# A helical minibinder against complement factor H

The starting design was a 94-residue minibinder that laid two helices against a segment of complement factor H from Archelosauria.

Target sequence: MIGSRKIECIDGEWTSSPSCIEEEKTCGLPPLITKGSAVNIVHHQYVHGDIVEYECEENYVMTGPKTVNCLSGEWTSLPSCAGKLFR

Starting design: QQQQQQQQQQQQQRRQRQQQRQRQQQQQQRQQQQRQLYYLYQHVQKRFKKTMKKVKKMMKNPKKANSKEMRRLMKRANRYKRNLKNSKKLMKQN

A model of the two together, with the target as the first chain:
Amino acid sequence: MIGSRKIECIDGEWTSSPSCIEEEKTCGLPPLITKGSAVNIVHHQYVHGDIVEYECEENYVMTGPKTVNCLSGEWTSLPSCAGKLFR
Amino acid sequence: QQQQQQQQQQQQQRRQRQQQRQRQQQQQQRQQQQRQLYYLYQHVQKRFKKTMKKVKKMMKNPKKANSKEMRRLMKRANRYKRNLKNSKKLMKQN
Repeated sequence: MIGSRKIECIDGEWTSSPSCIEEEKTCGLPPLITKGSAVNIVHHQYVHGDIVEYECEENYVMTGPKTVNCLSGEWTSLPSCAGKLFR
Repeated sequence: QQQQQQQQQQQQQRRQRQQQRQRQQQQQQRQQQQRQLYYLYQHVQKRFKKTMKKVKKMMKNPKKANSKEMRRLMKRANRYKRNLKNSKKLMKQN
């Protein structure tokens, strides 16, 4: 199912229904990041509200959020992994 | 009349072409997802191999074989292994 145009509108005015067209937009696979990846990928697609956790490779330190959300078909900001050069 | 019949035939052909385009778009999206999934699988496989190489090196030193670092590496290796298993499963479902 692509496009997700399942709409249930009960409002008297079809043009101004603020949430009636809230279709199920999905996010694709969690993106790869440099020197890191999502911890456990179990679905081809994720729905609004789903959370995915990232981890960095050994000896890399995470900056930014550890968890990433699927919001309306878009993944939120991804973390970055920076190396520990002095160990 | 005959013109009306031709317009109906053209509408039906237009509908068939739209359906065919939708089918092709769905196939292309499936292929793109499989390609992305394969790239993710290869990435994790590389990380797993690197981690296991480090584990094998550390096992040669008795002091490091029982270290906190070894336990962390083994936990990471197990996460990679599980991720590879799940990714393989997803690739088969398409």

The binder's first helix rested on a hydrophobic patch formed by target Leu29, Leu32 and Ile41. Its second ran from an acidic stretch, target Glu55 to Glu58, along exposed backbone near target Ala38 to the loop carrying target His43 and His44. Each round mutated the reference, meaning the best design so far. All structures and binding effects described here came from computation rather than measurement.

## The acidic stretch

The first round made Y80W, at a binder tyrosine that only grazed target Glu55 and Glu57. Computed binding went down, and the variant could not be placed reliably. The larger ring may have been hard to accommodate, though such faint contacts explained little.

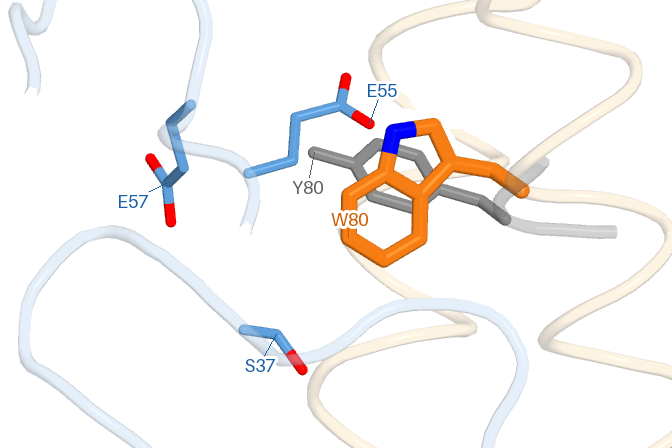
Y80W is shown near target Ser37, Glu55 and Glu57, with the old side chain gray, the new one orange and target residues blue. In every panel, a dashed line is a polar contact in that particular model; the discussion ignores those that don't recur across predictions.

R76H replaced an arginine that lay against target Glu58, formed a salt bridge with it and hydrogen-bonded to the backbone of target Cys56. The mutation was predicted to impair binding severely. No dependable pose emerged; perhaps the short, rigid ring fitted this surface poorly.

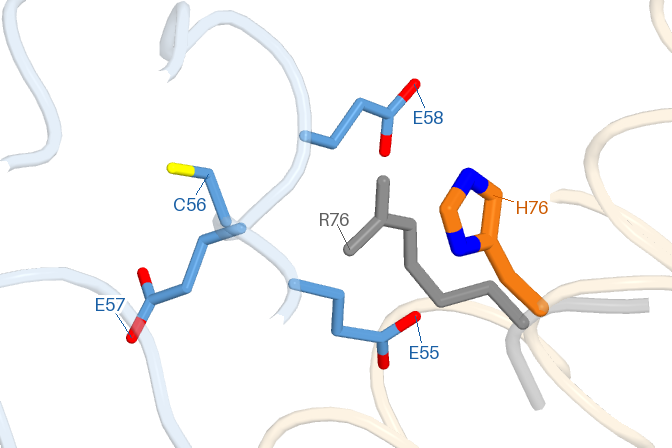
R76H is shown beside target Glu55, Cys56, Glu57 and Glu58.

R76A cut the same side chain back to a methyl group. Predicted affinity was about the same, and the starting design remained the reference. Alanine made no lasting contact, while binder Arg47 traded its salt bridge with target Glu57 for a hydrogen bond to target Ser37. The bonds of binder Arg76 thus seemed dispensable, suggesting that histidine had brought a penalty of its own.

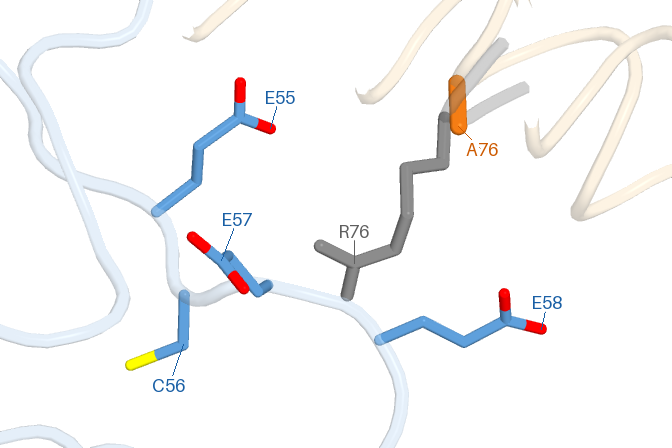
R76A appears with target residues Glu55 to Glu58.

## The histidine loop and the acidic stretch

Near the binder's C-terminus, Q93L changed a glutamine that brushed target His44. Computed binding hardly moved, and the mutation was not kept. Leucine stayed just as peripheral, which probably explained the indifference, although binder Gln33 gained contact with target Leu29.

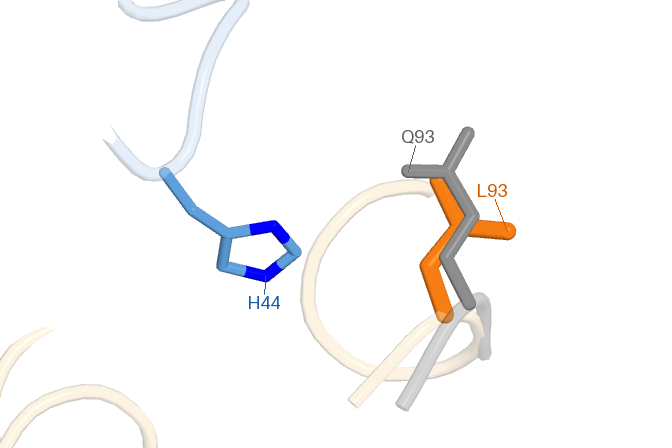
Q93L is drawn next to target His44.

L90Y altered a leucine that nestled against target Ile41, Val42, His43 and His44, with a backbone hydrogen bond to the last. Predicted affinity was much lower. The variant had no reliable pose, possibly because the loop could not accommodate a broad, rigid ring.

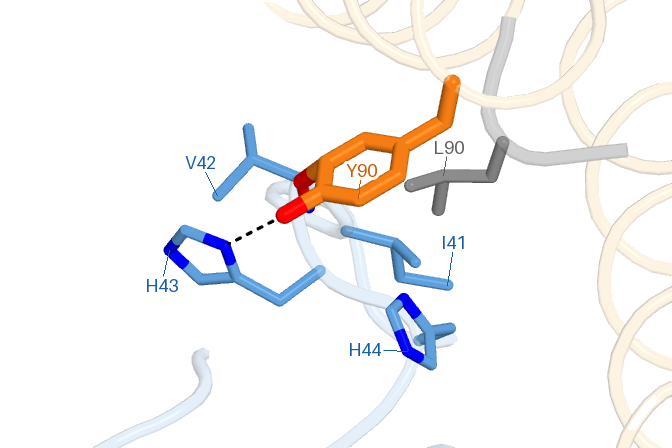
L90Y is shown against target Ile41, Val42, His43 and His44.

The next round paired L90F, at that same loop contact, with Q36H, where glutamine skimmed target Leu29. Together they were predicted to impair binding, and the binder's placement became uncertain. This agreed with a poor fit for rings at binder position 90, but neither mutation could be blamed alone.

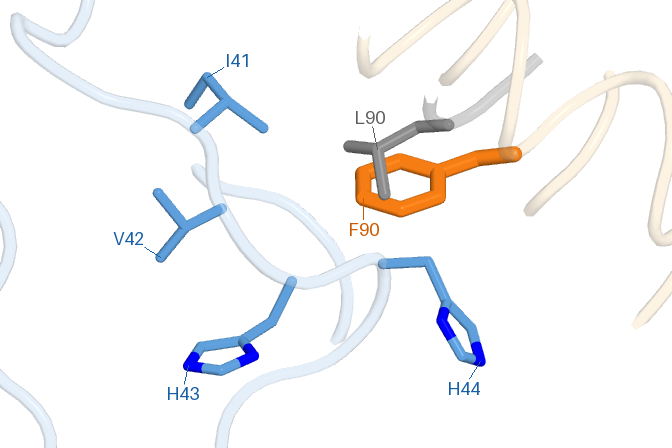
L90F appears with target residues Ile41 to His44.

Back at the acidic stretch, R76K put lysine in place of the arginine bonded to target Cys56 and Glu58. Computed binding fell. Lysine scarcely reached target Cys56, Glu57 and Glu58, so positive charge alone seemed insufficient. The contacts did not explain why it fared worse than alanine.

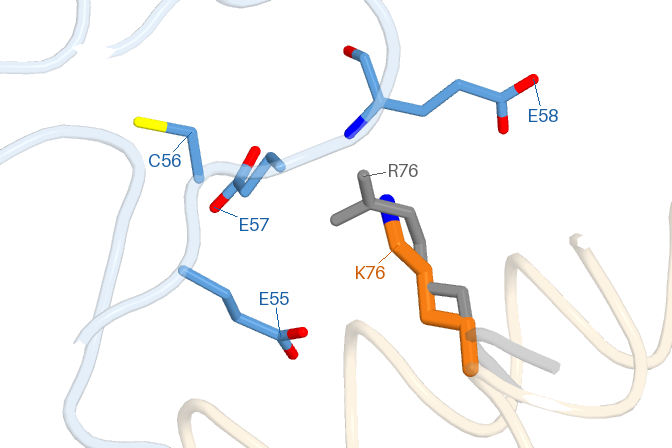
R76K is drawn beside target residues Glu55 to Glu58.

L90M exchanged the leucine lying along target Ile41 to His44 for an unbranched side chain. Predicted affinity was higher, and this variant became the reference. Methionine settled against target His43 and His44, its flexibility perhaps suiting the loop better than a branch or ring. Elsewhere, binder His43 gained hydrogen bonds to the backbone of target Ile33 and Gly36, binder Asn86 lost its bond to target Asn40, and binder Lys50 approached the like-charged target Lys35. Some of the benefit may therefore have come from a wider resettling.

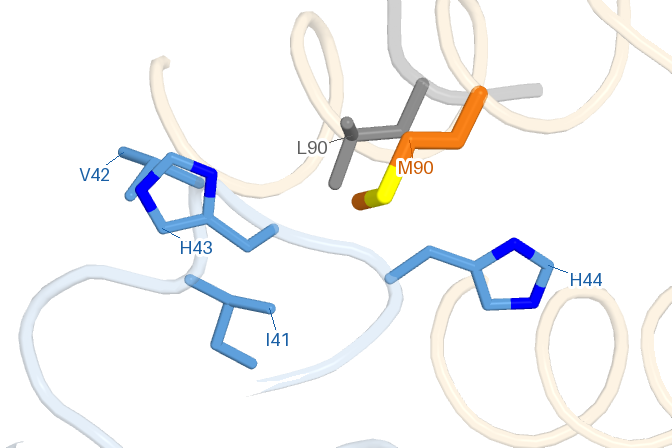
L90M is shown along target residues Ile41 to His44.

On this Met90 background, L73V and R76Q came together. Binder Leu73 had touched target Glu58, while binder Arg76 had formed salt bridges with target Glu55 and Glu58 and bonded to the Cys56 backbone. Computed binding was essentially unchanged, so the reference stood. Valine still met Glu58, and glutamine hydrogen-bonded to Glu55 and the Cys56 backbone, again suggesting that binder position 76 did not need a charge.

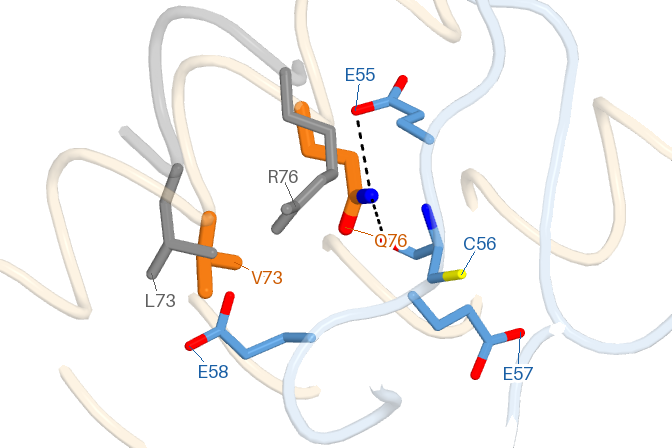
R76Q and L73V appear with target residues Glu55 to Glu58.

L73F enlarged the leucine resting on target Glu58 and was predicted to impair binding. Phenylalanine touched the same residue, so the contacts offered no clear cause, though an aromatic face may have been a poor neighbor for a carboxylate.

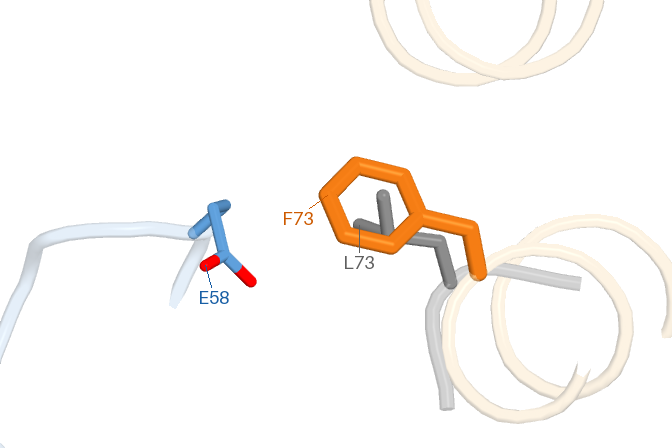
L73F is drawn next to target Glu58.

## The exposed backbone at the center

H43D replaced the binder histidine that leaned on target Leu32 and bonded to the backbone of target Ile33 and Gly36. Computed binding dropped sharply, leaving no trustworthy pose. Aspartate, being shorter and unable to donate hydrogen bonds when charged, probably could not serve the same backbone groups.

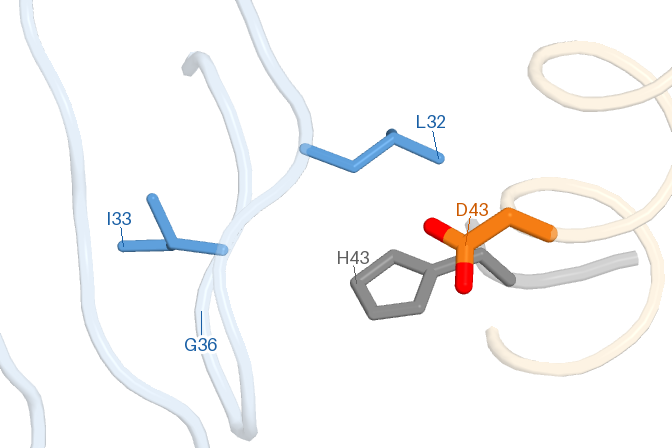
H43D is shown with target Leu32, Ile33 and Gly36.

R82L removed an arginine in only glancing contact with target Asn40. Predicted affinity was far lower, and the complex could not be modelled with confidence. So slight a contact did not account for so large a loss.

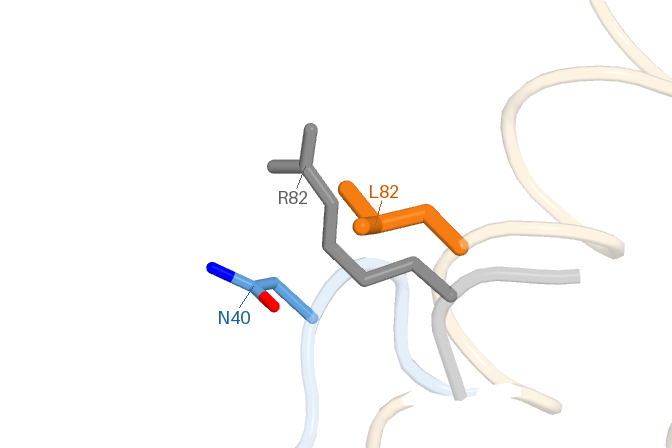
R82L appears beside target Asn40.

V44T and N86L were tried together. The binder's valine had barely met target Ser37, whereas its asparagine touched target Val42 and hydrogen-bonded to the backbone of target Ile41. The pair was predicted to impair binding greatly and gave no settled pose. Leucine's side chain could not supply that bond, a plausible cause, but its effect was not separated from threonine's.

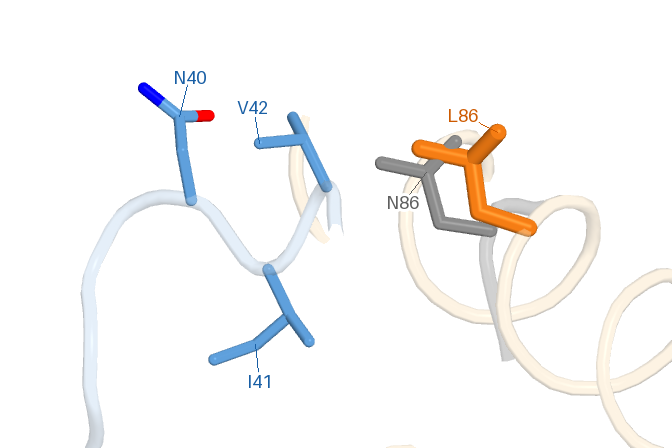
N86L is drawn with target Asn40, Ile41 and Val42.

N83E changed an asparagine that lay against target Ile41 and bonded to the backbone of target Ala38 and Ile41. Computed binding went down steeply, with no reliable placement. An amide can both donate and accept hydrogen bonds, and the longer, charged glutamate, which only accepts, probably broke that pairing.

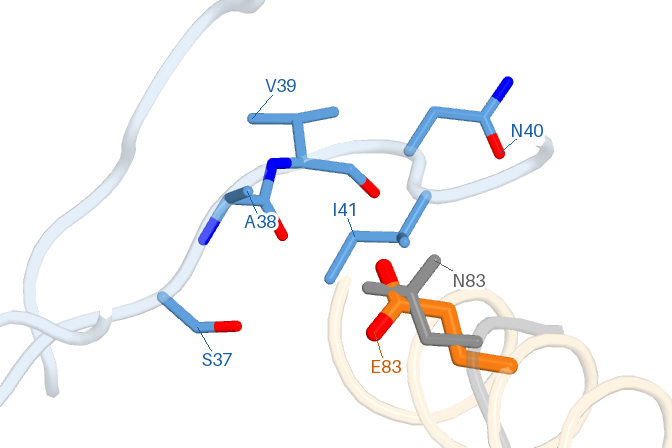
N83E, laid onto the earlier design's pose, is shown with target residues Ser37 to Ile41.

## The hydrophobic patch and its charged flank

R47L replaced an arginine that rested on target Glu57 and formed a salt bridge with it. The mutation was predicted to improve binding and joined Met90 in the reference. Leucine kept the contact with Glu57 without the charge, suggesting that compact nonpolar packing was worth more here than the ion pair.

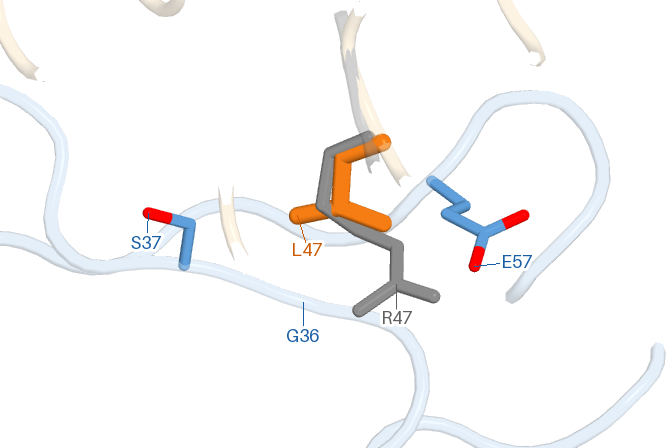
R47L appears near target Gly36, Ser37 and Glu57.

The following round combined L37I, at a leucine touching target Leu29, with R79V, at an arginine salt-bridged to target Glu55. Predicted affinity was lower. Isoleucine still touched Leu29, but valine met target Val39 instead of Glu55, and binder Arg76 also lost its bridge to Glu55. Leaving that carboxylate without these partners may have been costly, though neither mutation was tested alone.

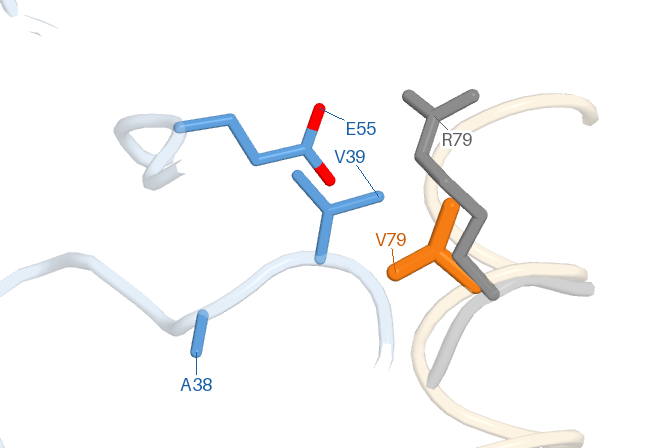
R79V is shown with target Ala38, Val39 and Glu55.

L40F and R82P changed a leucine seated on target Leu29, Leu32 and Ile41 and an arginine by then hydrogen-bonded to target Asn40. Computed binding fell a long way. Phenylalanine kept Leu32 and Ile41 but lost Leu29, and proline hardly reached Asn40, although binder Arg76 and Asn83 gained some packing. Proline may have distorted the second helix, but the ring could also have contributed.

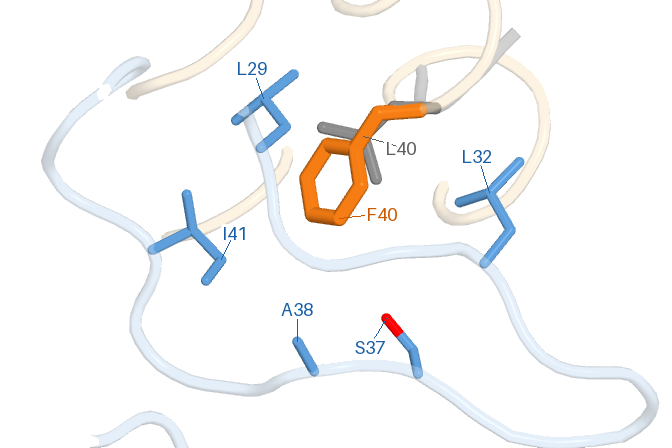
L40F is drawn among target Leu29, Leu32, Ser37, Ala38 and Ile41.

L40Q gave the same seat on the hydrophobic patch to a polar side chain. This was predicted to impair binding. Glutamine bonded to the backbone of target Pro30 but kept only Leu32 of its former partners, and binder His43 lost its hold on target Leu32 and Ile33. New contacts, including binder Gln36 with target Leu29 and Pro30 and a salt bridge from binder Lys54 to target Glu58, apparently did not repay the lost packing.

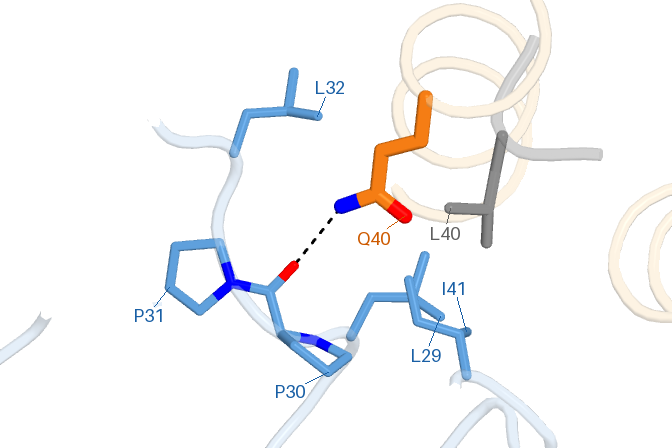
L40Q appears with target Leu29, Pro30, Pro31, Leu32 and Ile41.

Q33M and K50R altered a glutamine that grazed target Gln45 and a lysine that formed a salt bridge with target Glu57, close to target Lys35. Computed binding went up, and both were kept. Methionine lay against target Leu29 and His44, while arginine retained the bridge and added packing on Glu57, still near Lys35. Either added contact might have supplied the gain.

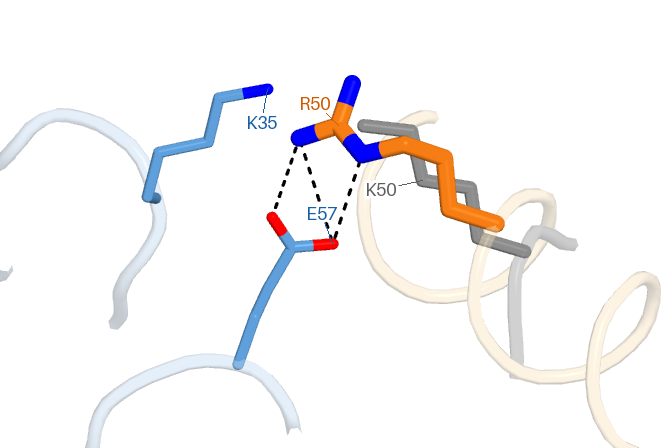
K50R is shown with target Lys35 and Glu57.

## The interface as a whole

The best design carried Q33M, R47L, K50R and L90M. Its predicted affinity was far higher than that of the starting design, and its interface was modelled with confidence.

Final design: QQQQQQQQQQQQQRRQRQQQRQRQQQQQQRQQMQRQLYYLYQHVQKLFKRTMKKVKKMMKNPKKANSKEMRRLMKRANRYKRNLKNSKKMMKQN

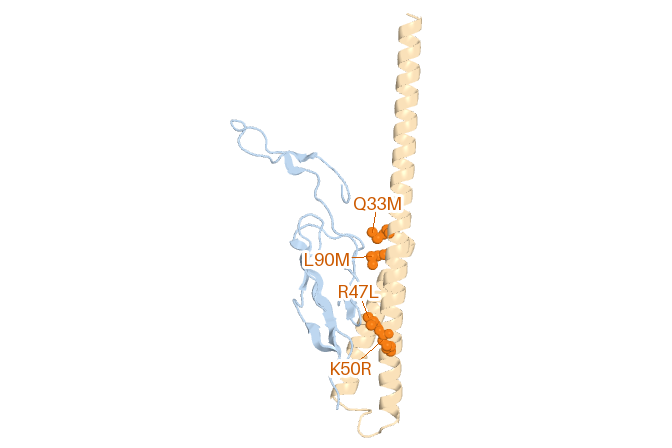
The final complex is shown with the target pale blue, the binder pale orange and the side chains changed by Q33M, R47L, K50R and L90M as orange spheres.

The predictions favored nonpolar, nonaromatic side chains at the packing sites: binder Leu37 and Leu40 on the hydrophobic patch, Leu47 against target Lys35 to Ser37 and Glu57, and Met90 on the histidine loop. Binder Met33 and Arg50 were favored as a pair. At the center, the preference was for side chains able to hydrogen-bond to the target's backbone, namely binder His43, Asn83, Arg82 (which in the final design reached target Val39 and Asn40) and probably Asn86.

The acidic stretch did not simply reward positive charge. Binder Arg79 seemed worth keeping, but position 76 tolerated alanine, or glutamine alongside L73V, while histidine and lysine lowered predicted affinity. The predictions also argued against larger rings at binder positions 73, 80 and 90, acids at 43 and 83, glutamine at 40, and leucine or possibly proline at 82.